The target is an N-acetyltransferase of the RimJ/RimL family from Ekhidna. The site lies on its N-terminal segment, together with neighbouring strands and loops and one face of a helix. The binder is a helical miniprotein of 64 residues. All structures and binding outcomes here are computed predictions, not laboratory measurements.

Target sequence: MKKFYIPLSDDLITLLPMTKEHVLEMRKLSGDADVWTWYTEDLTSPDALQDWMMKRFEESQRGEKMTYAVQLNETGGIIGSSSYGHIDWEEKGIEIGWTWLGKKYIGSGINKHMKFLMLHHAFETMEIERLELRTDELNTRSRKAMEKIGAKHDGTLRNHRSTQGRKRRNTVVYSIIKSEWPEIKTTIFKEF

Starting binder: MSRFRRLMKRLDRISQAYARAEGPERERLSRRAQREKRRMLAGGGLTPAEERVVEQKLEFYESQ

Predicted structure:
């Protein structure tokens, strides 16, 4: 498992393996429906957040995901979540996703810190060969963010899945491969 | 680079080595991490927020 499911941190944030206490703090942010616009689930209600938590815990116990609570170092407050998932140890494939931030932290630069920490850990400690990032085809903000960190568009999965139990989405798949990481680290993430 | 950021980079190298190690080497790295934690916390110059992060980052080395 779980030798890689460890805290990741820089001077701004710490990614902590998620606990029940962290999820209780997430209630301060989860009630704002704007947080969930592009998320596959609507976690506005306390019951939905509880179900989400239990699902993530089960997935982590099975080794299928490593879910992090995002802590703002200055305050100790929990401001969002992100995960590794779709983990293939044999082929060294992984996805970063299941990411949300409280509304006031969207566009604040925190997502870039999260991605650096998770990309660095994936390529340099877990020795991943291929890392995927996925989002809704229509989520322009997310697509631009993926391109800005050097991910390349691999394709679009047509009619890929339902979102929030309603519309089917097309999912775009972006990737970063091992050979690209050193240049991305020293150019795009040079300040890190 | 701030003192805290330099310390964090040092801890990252220990964490990376620990995550890859097995058996006696992993135990030795755990003990090294605990010594570094004590040194960093005793040396002063860290804010309470920075101390919390150091504690959290090294927690997984404690007690196995």
């Amino acid at each position: 498992m779980k030798k890689f499911y460890i805290p990741l941190s820089d001077d701004l944030i710490t990614l902590l393996p998620m606990t029940k206490e962290h999820v209780l703090e997430m209630r301060k942010l989860s009630g704002d429906a704007d947080v969930w616009t592009w998320y596959t689930e609507d976690l506005t209600s306390p019951d939905a957040l509880q179900d989400w938590m239990m699902k993530r815990f089960e997935e982590s116990q099975r080794g299928e995901k490593m879910t992090y609570a995002v802590q703002l170092n200055e305050t100790g407050g929990i401001i969002g979540s992100s995960s590794y998932g779709h983990i293939d140890w044999e082929e060294k494939g992984i996805e970063i996703g299941w990411t949300w931030l409280g509304k006031k932290y969207i566009g604040s630069g925190i997502n870039k810190h999260m991605k650096f920490l998770m990309l660095h850990h994936a390529f340099e400690t877990m020795e991943i060969e291929r890392l995927e990032l996925r989002t809704d085809e229509l989520n322009t903000r997310s697509r631009k963010a993926m391109e800005k960190i050097g991910a390349k568009h691999d394709g679009t999965l047509r009619n890929h899945r339902s979102t929030q139990g309603r519309k089917r989405r097309n999912t775009v798949v972006y990737s970063i491969i091992k050979s690209e990481w050193p240049e991305i680290k020293t150019t795009i993430f040079k300040e890190f | 680079m701030s003192r805290f950021r330099r310390l964090m980079k040092r801890l990252d190298r220990i964490s990376q080595a620990y995550a890859r190690a097995e058996g006696p080497e992993r135990e030795r790295l755990s003990r090294r991490a605990q010594r570094e934690k004590r040194r960093m916390l005793a040396g002063g110059g860290l804010t309470p927020a920075e101390e919390r992060v150091v504690e959290q980052k090294l927690e997984f080395y404690e007690s196995q």

In the starting model, the binder's first helix reaches from Asp11 and Glu191 of the target to Glu124, Thr125 and Glu127. Its third helix lies against the target's Ile6, Pro7, Leu16 and the stretch from Gln71 to Glu74. Each candidate is made from, and compared with, the best design so far, which we call the current lead.

We begin by changing arginine 52 to tryptophan. The candidate underperforms badly in silico. In the third helix, the arginine donates a hydrogen bond to the backbone of target Asn73; with tryptophan, the binder has no reliable placement. A rigid, bulky ring is probably a poor substitute for a flexible donor beside this loop.

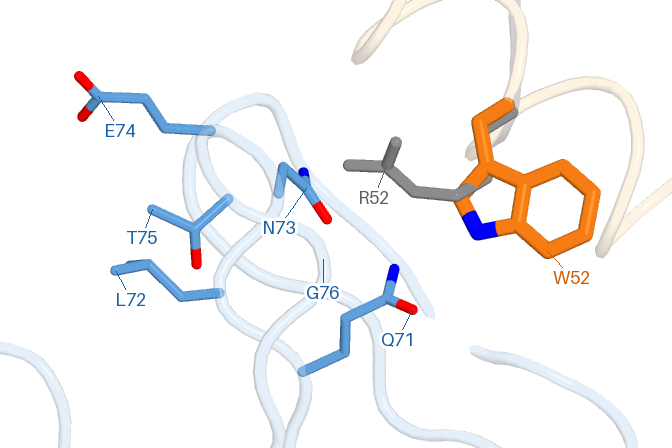
Arginine 52 to tryptophan, laid onto the earlier pose near target Gln71 to Gly76, with the old side chain gray, the new one orange and target residues blue. Each close-up shows one of several predicted models, with close polar atoms joined by dashes; only those that persist from model to model count as bonds in the text.

Next come arginine 20 to serine and alanine 49 to serine. The modelled interface deteriorates sharply. In the lead, Arg20 forms a salt bridge with target Glu127 and a hydrogen bond to the Glu124 backbone, while Ala49 rests against target Glu74. Serine lacks arginine's reach and charge, but the candidate's position is uncertain and the two effects cannot be separated.

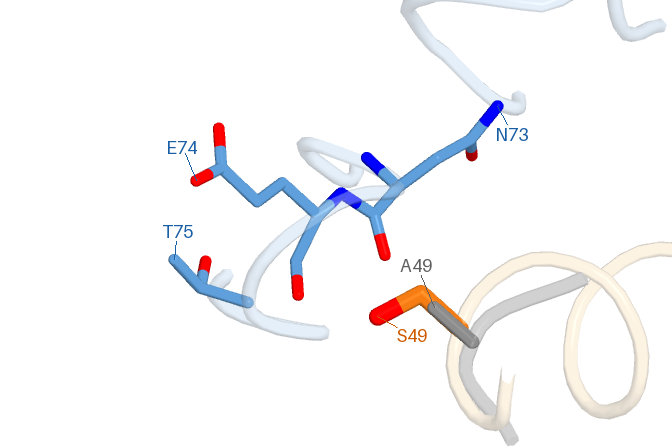
Alanine 49 to serine, laid onto the earlier pose beside target Asn73, Glu74 and Thr75.

Changing arginine 5 to tyrosine and aspartate 12 to proline gives a far inferior candidate by the score. Arg5 bonds to the backbone of target Glu191, and Asp12 only grazes target Ser9. No dependable pose remains. Proline cannot donate a backbone hydrogen bond, so it may disrupt the first helix.

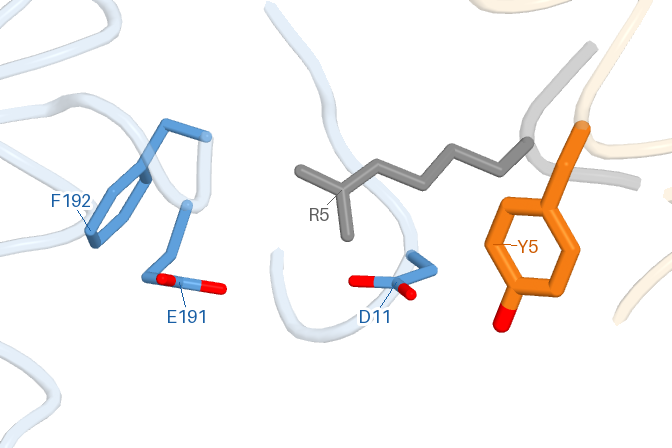
Arginine 5 to tyrosine, laid onto the earlier pose near target Asp11, Glu191 and Phe192.

Now take phenylalanine 4 to isoleucine, arginine 5 to phenylalanine, arginine 20 to tyrosine and arginine 52 to glutamine. Together they underperform heavily in silico. The ring that touches target Asp11 is gone, as are three arginines that bond to the target's backbone. The binder cannot be placed with confidence, and no single change can be blamed.

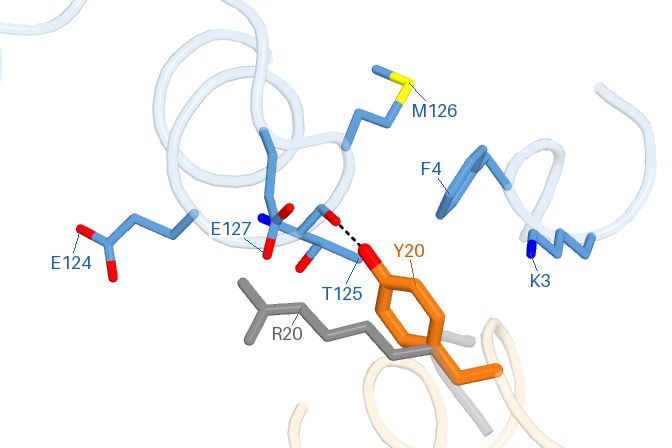
Arginine 20 to tyrosine, with target Lys3, Phe4 and Glu124 to Glu127.

Arginine 20 to glutamate, made alone, is inferior by the score. The reversed charge gives up target Glu124 and Glu127 and pairs with target Lys3 instead. Elsewhere, binder Arg5 loses its backbone bond, and binder Glu50 comes close to the like-charged target Asp11. The new salt bridge apparently does not repay these costs.

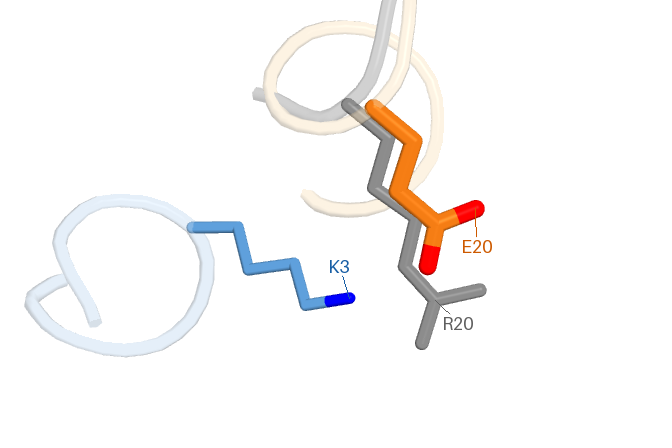
Arginine 20 to glutamate beside target Lys3, with the old binder laid onto the new pose.

The next candidate combines arginine 5 to alanine, lysine 9 to arginine, glutamine 16 to glutamate and glycine 43 to alanine. Its modelled interface deteriorates. Residue 5 exchanges its bond to target Glu191 for one through its own backbone to target Asp11, while residues 9 and 43 make no lasting contact. Glu16 still touches target Thr125 but, lacking glutamine's donor group, loses the bond to the Glu124 backbone. Binder Arg20 lets go of that backbone too, which may contribute.

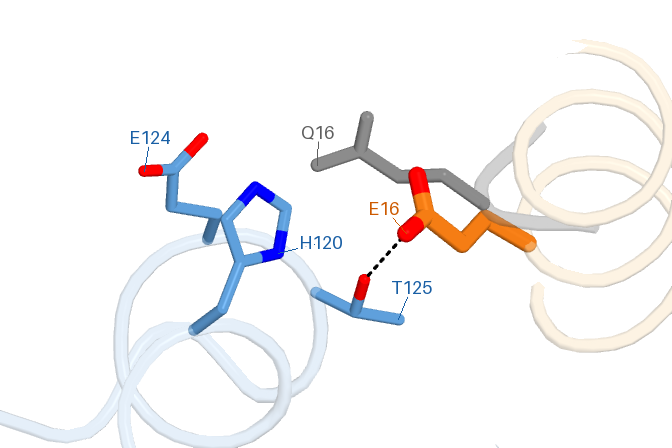
Glutamine 16 to glutamate, with target His120, Glu124 and Thr125.

With glutamine 16 to leucine, the design underperforms in silico. Leucine keeps the contact with target Thr125 but cannot hydrogen-bond to Glu124. Binder Lys57 gains a bond to target Ser9, while Arg5 loses its bond to target Glu191. We can infer that nonpolar contact alone serves position 16 less well.

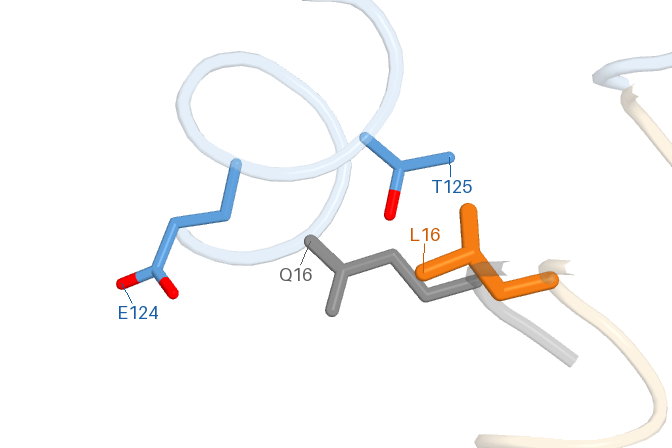
Glutamine 16 to leucine, beside target Glu124 and Thr125.

Consider arginine 20 to phenylalanine with phenylalanine 60 to leucine. The result is much inferior by the score, and its pose is unresolved. The first change removes the charge facing target Glu127; the second removes the ring lying against target Ile6 and Pro7. Either could matter.

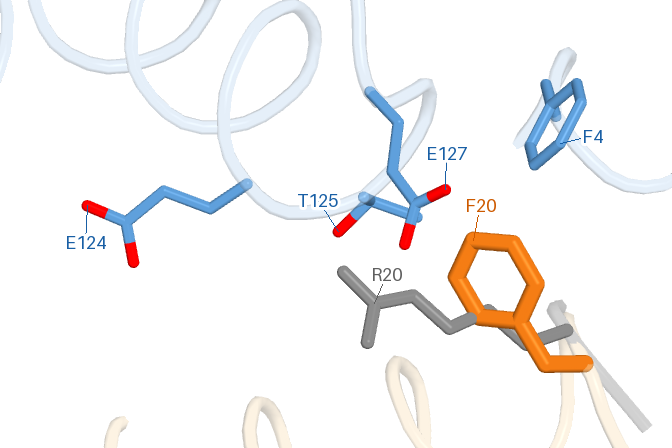
Arginine 20 to phenylalanine, with target Phe4, Glu124, Thr125 and Glu127.

When we change glutamine 16 to aspartate and valine 53 to threonine, the modelled interface deteriorates severely. Aspartate is shorter than glutamine and cannot donate to the target's Glu124 backbone. Threonine puts a hydroxyl where valine meets target Asn73. Without a trustworthy pose, both explanations remain guesses.

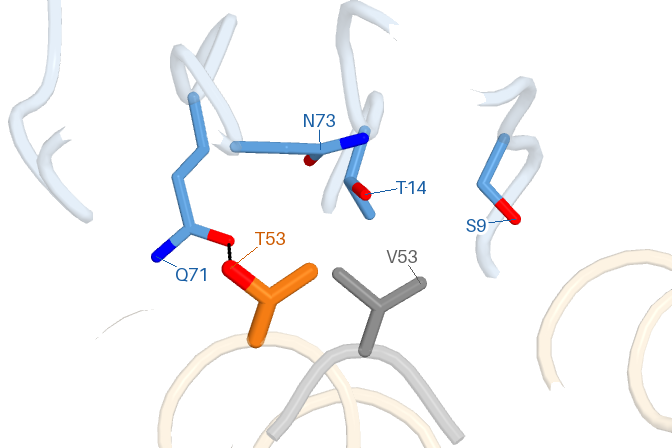
Valine 53 to threonine, among target Ser9, Thr14, Gln71 and Asn73.

Leucine 11 to alanine outperforms the lead by a wide margin in silico and is carried forward. Neither side chain, in the first helix, steadily touches the target, so direct contact does not explain the gain. Binder Arg20 moves its backbone bond from target Glu124 to Thr125, Arg26 reaches target Lys3, and Phe60 leaves target Ile6. Perhaps the smaller residue lets the helices settle differently.

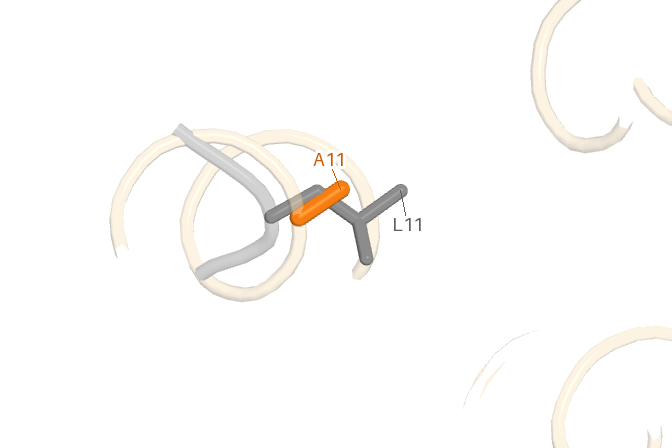
Leucine 11 to alanine, with no target residue close enough to be drawn.

On this background we change aspartate 12 to leucine and glutamine 56 to serine. The candidate is far inferior by the score. In the lead, Asp12 lies at the edge of target Ser9, and Gln56 touches target Leu16 and bonds to Gln71. The new placement is too uncertain to show which change is responsible.

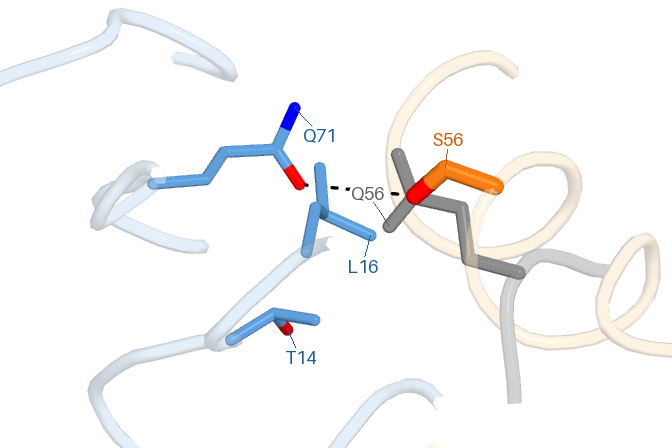
Glutamine 56 to serine, near target Thr14, Leu16 and Gln71.

With arginine 52 to histidine and lysine 57 to leucine, the modelled interface improves greatly, and this becomes the current lead. His52 sits against target Gly76, giving up the bond to Asn73. Leu57 settles onto target Pro7, which lysine only brushed; a nonpolar side chain plausibly suits that ring. The whole pose shifts: binder Asp12 now bonds to the backbone of target Ser9, and Gln16 to target His121, while binder Ala19 leaves target Phe4. The credit belongs to the pair.

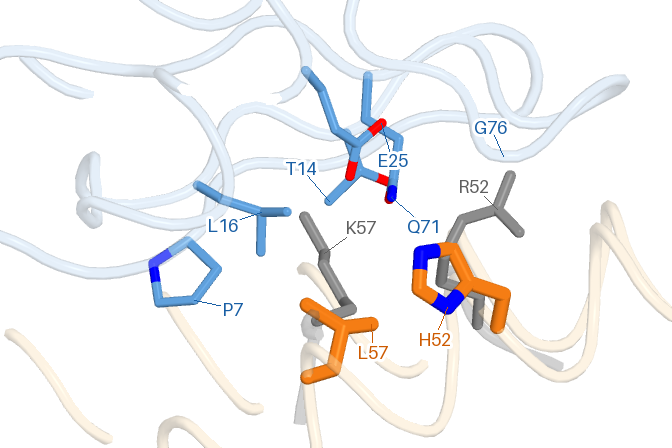
Arginine 52 to histidine and lysine 57 to leucine, with target Pro7, Thr14, Leu16, Gln71 and Gly76, the old binder laid onto the new pose.

Methionine 8 to glutamine with aspartate 12 to leucine underperforms markedly in silico. Gln8 adds hydrogen bonds to target Thr14 and the Asp10 backbone, where methionine made only glancing contact. Leu12 trades the Ser9 bond for contact with target Pro7 and Leu8. Farther along the helix, binder Gln16 and Arg20 lose their bonds to target Thr125, and Gln16 also releases His121. Local gains seem to come at the expense of this wider network.

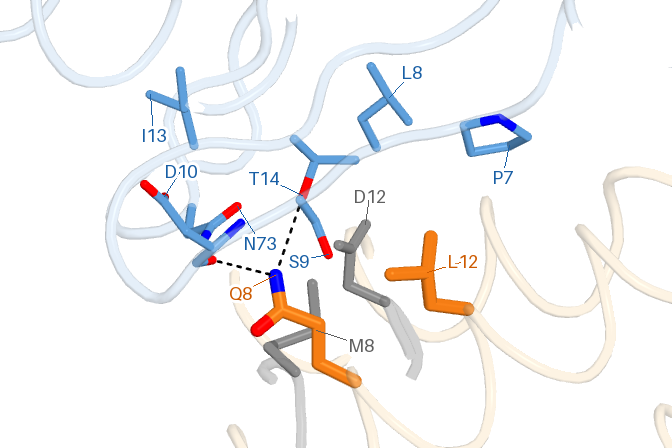
Methionine 8 to glutamine and aspartate 12 to leucine, with target Pro7 to Asp10 and Thr14.

Glutamate 22 to histidine, in the loop after the first helix, is inferior by the score. Histidine touches and hydrogen-bonds to target Lys3, but the salt bridge is lost. So are the bonds from binder Asp12 to target Ser9 and from Gln16 to target His121 and Thr125. The charge pair may help hold the helix in position.

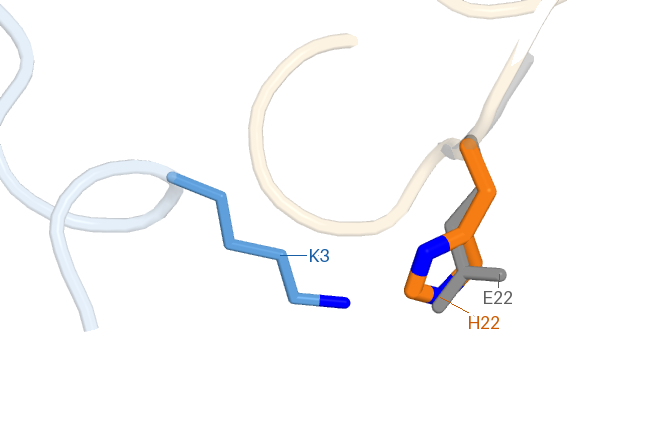
Glutamate 22 to histidine, beside target Lys3.

We next combine arginine 5 to alanine, proline 24 to alanine, histidine 52 to arginine and glutamine 56 to serine. The candidate outperforms in silico and takes over as the current lead. Ala5 still touches target Asp11, though without arginine's salt bridge, and residue 24 stays clear of the target. The restored Arg52 bonds to the backbone of target Thr75. Ser56 keeps the contact with target Leu16 and bonds to Gln71 in place of His22, while binder Ala19 regains target Phe4. No change is isolated, but Ala5 and Ser56, both seen earlier in poorer candidates, are evidently acceptable in this setting.

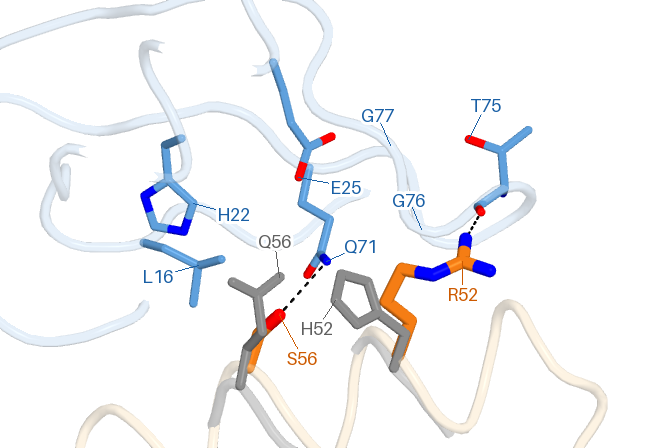
Glutamine 56 to serine and histidine 52 to arginine, with target Leu16, His22, Gln71, Thr75 and Gly76.

After glutamate 22 to alanine and alanine 49 to aspartate, the modelled interface deteriorates steeply. Ala22 has no lasting contact to replace the salt bridge with target Lys3. Asp49 touches target Thr75 as alanine does, but brings negative charge toward the loop carrying Glu74. The lost bridge echoes the histidine result, although aspartate may add to the penalty.

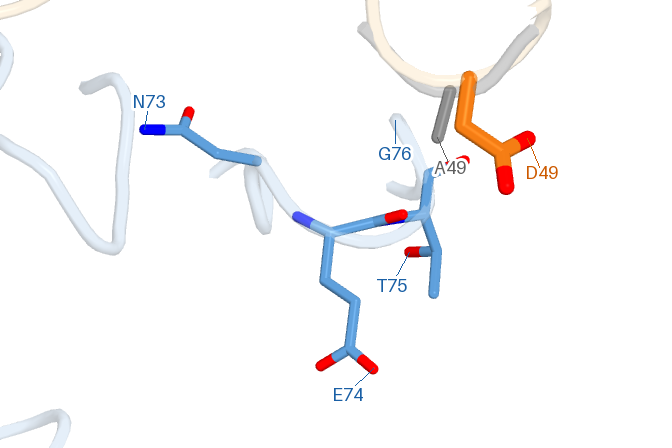
Alanine 49 to aspartate, beside target Asn73 to Gly76.

Glutamine 16 to glutamate with methionine 40 to alanine is about level by the score, so the lead stays. Residue 40, in the second helix, is away from the interface. Glu16 keeps both hydrogen bonds, to target His121 and Thr125. These side chains can donate to a carboxylate, unlike the backbone carbonyl that position 16 faced at the start, which may explain the tolerance.

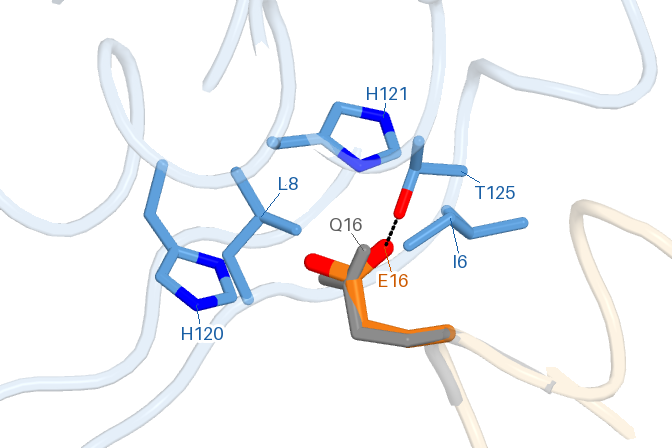
Glutamine 16 to glutamate, with target Ile6, Leu8, His120, His121 and Thr125.

Aspartate 12 to tryptophan with phenylalanine 60 to serine underperforms by a large margin in silico. Trp12 leaves target Ser9 for Phe116, Leu117 and His120, and binder Gln16 loses both its hydrogen bonds. Ser60 retains only target Pro7 of the Ile6, Pro7 and Pro17 patch that phenylalanine covers. Added bulk at one position and lost bulk at the other may both hurt.

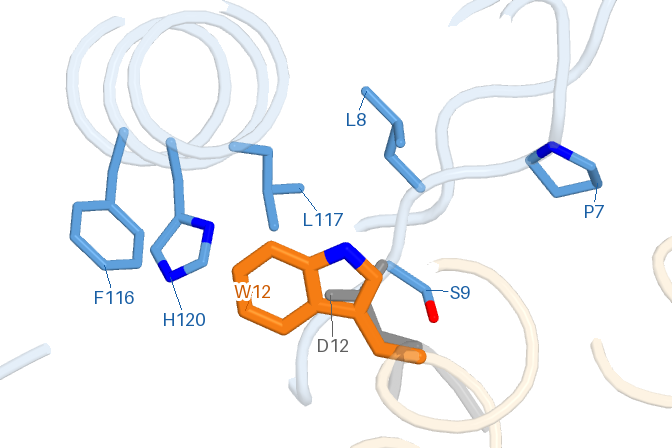
Aspartate 12 to tryptophan, with target Pro7 to Ser9, Phe116, Leu117 and His120.

The best design overall carries arginine 5 to alanine, leucine 11 to alanine, proline 24 to alanine, glutamine 56 to serine and lysine 57 to leucine, with position 52 back at arginine. It is far superior to the start by the score, and its interface is predicted with confidence.

Final binder: MSRFARLMKRADRISQAYARAEGAERERLSRRAQREKRRMLAGGGLTPAEERVVESLLEFYESQ

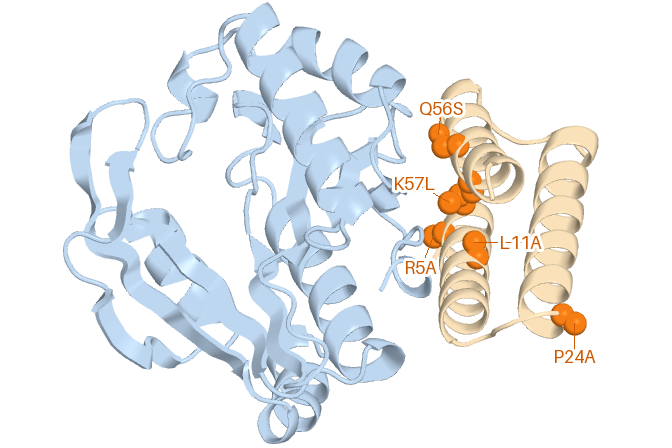
The whole final complex, target pale blue and binder pale orange, with side chains that differ from the start as orange spheres.

What does this target want? The predictions favor nonpolar cover over its Ile6, Pro7 and Pro17, shared among binder Tyr18, Ala19, Leu57 and Phe60, with polar anchors around it. These are Asp12 at the backbone of target Ser9, glutamine or glutamate at 16 for target His121 and Thr125, Arg20 at target Thr125, and Glu22 opposite target Lys3. Along the third helix, Ala49 and Val53 fit against the target's Gln71 to Thr75 stretch, serine at 56 reaches Gln71, and arginine or histidine is accommodated at 52. Away from the interface, alanine is preferred to leucine at 11.

Single changes argue against tryptophan at 52, glutamate at 20, leucine at 16 and histidine at 22. Replacing Asp12 or Phe60 also fares badly each time, though only ever alongside another change. Above all, the predictions disfavor gaining a local contact at the cost of the hydrogen bonds along the first helix.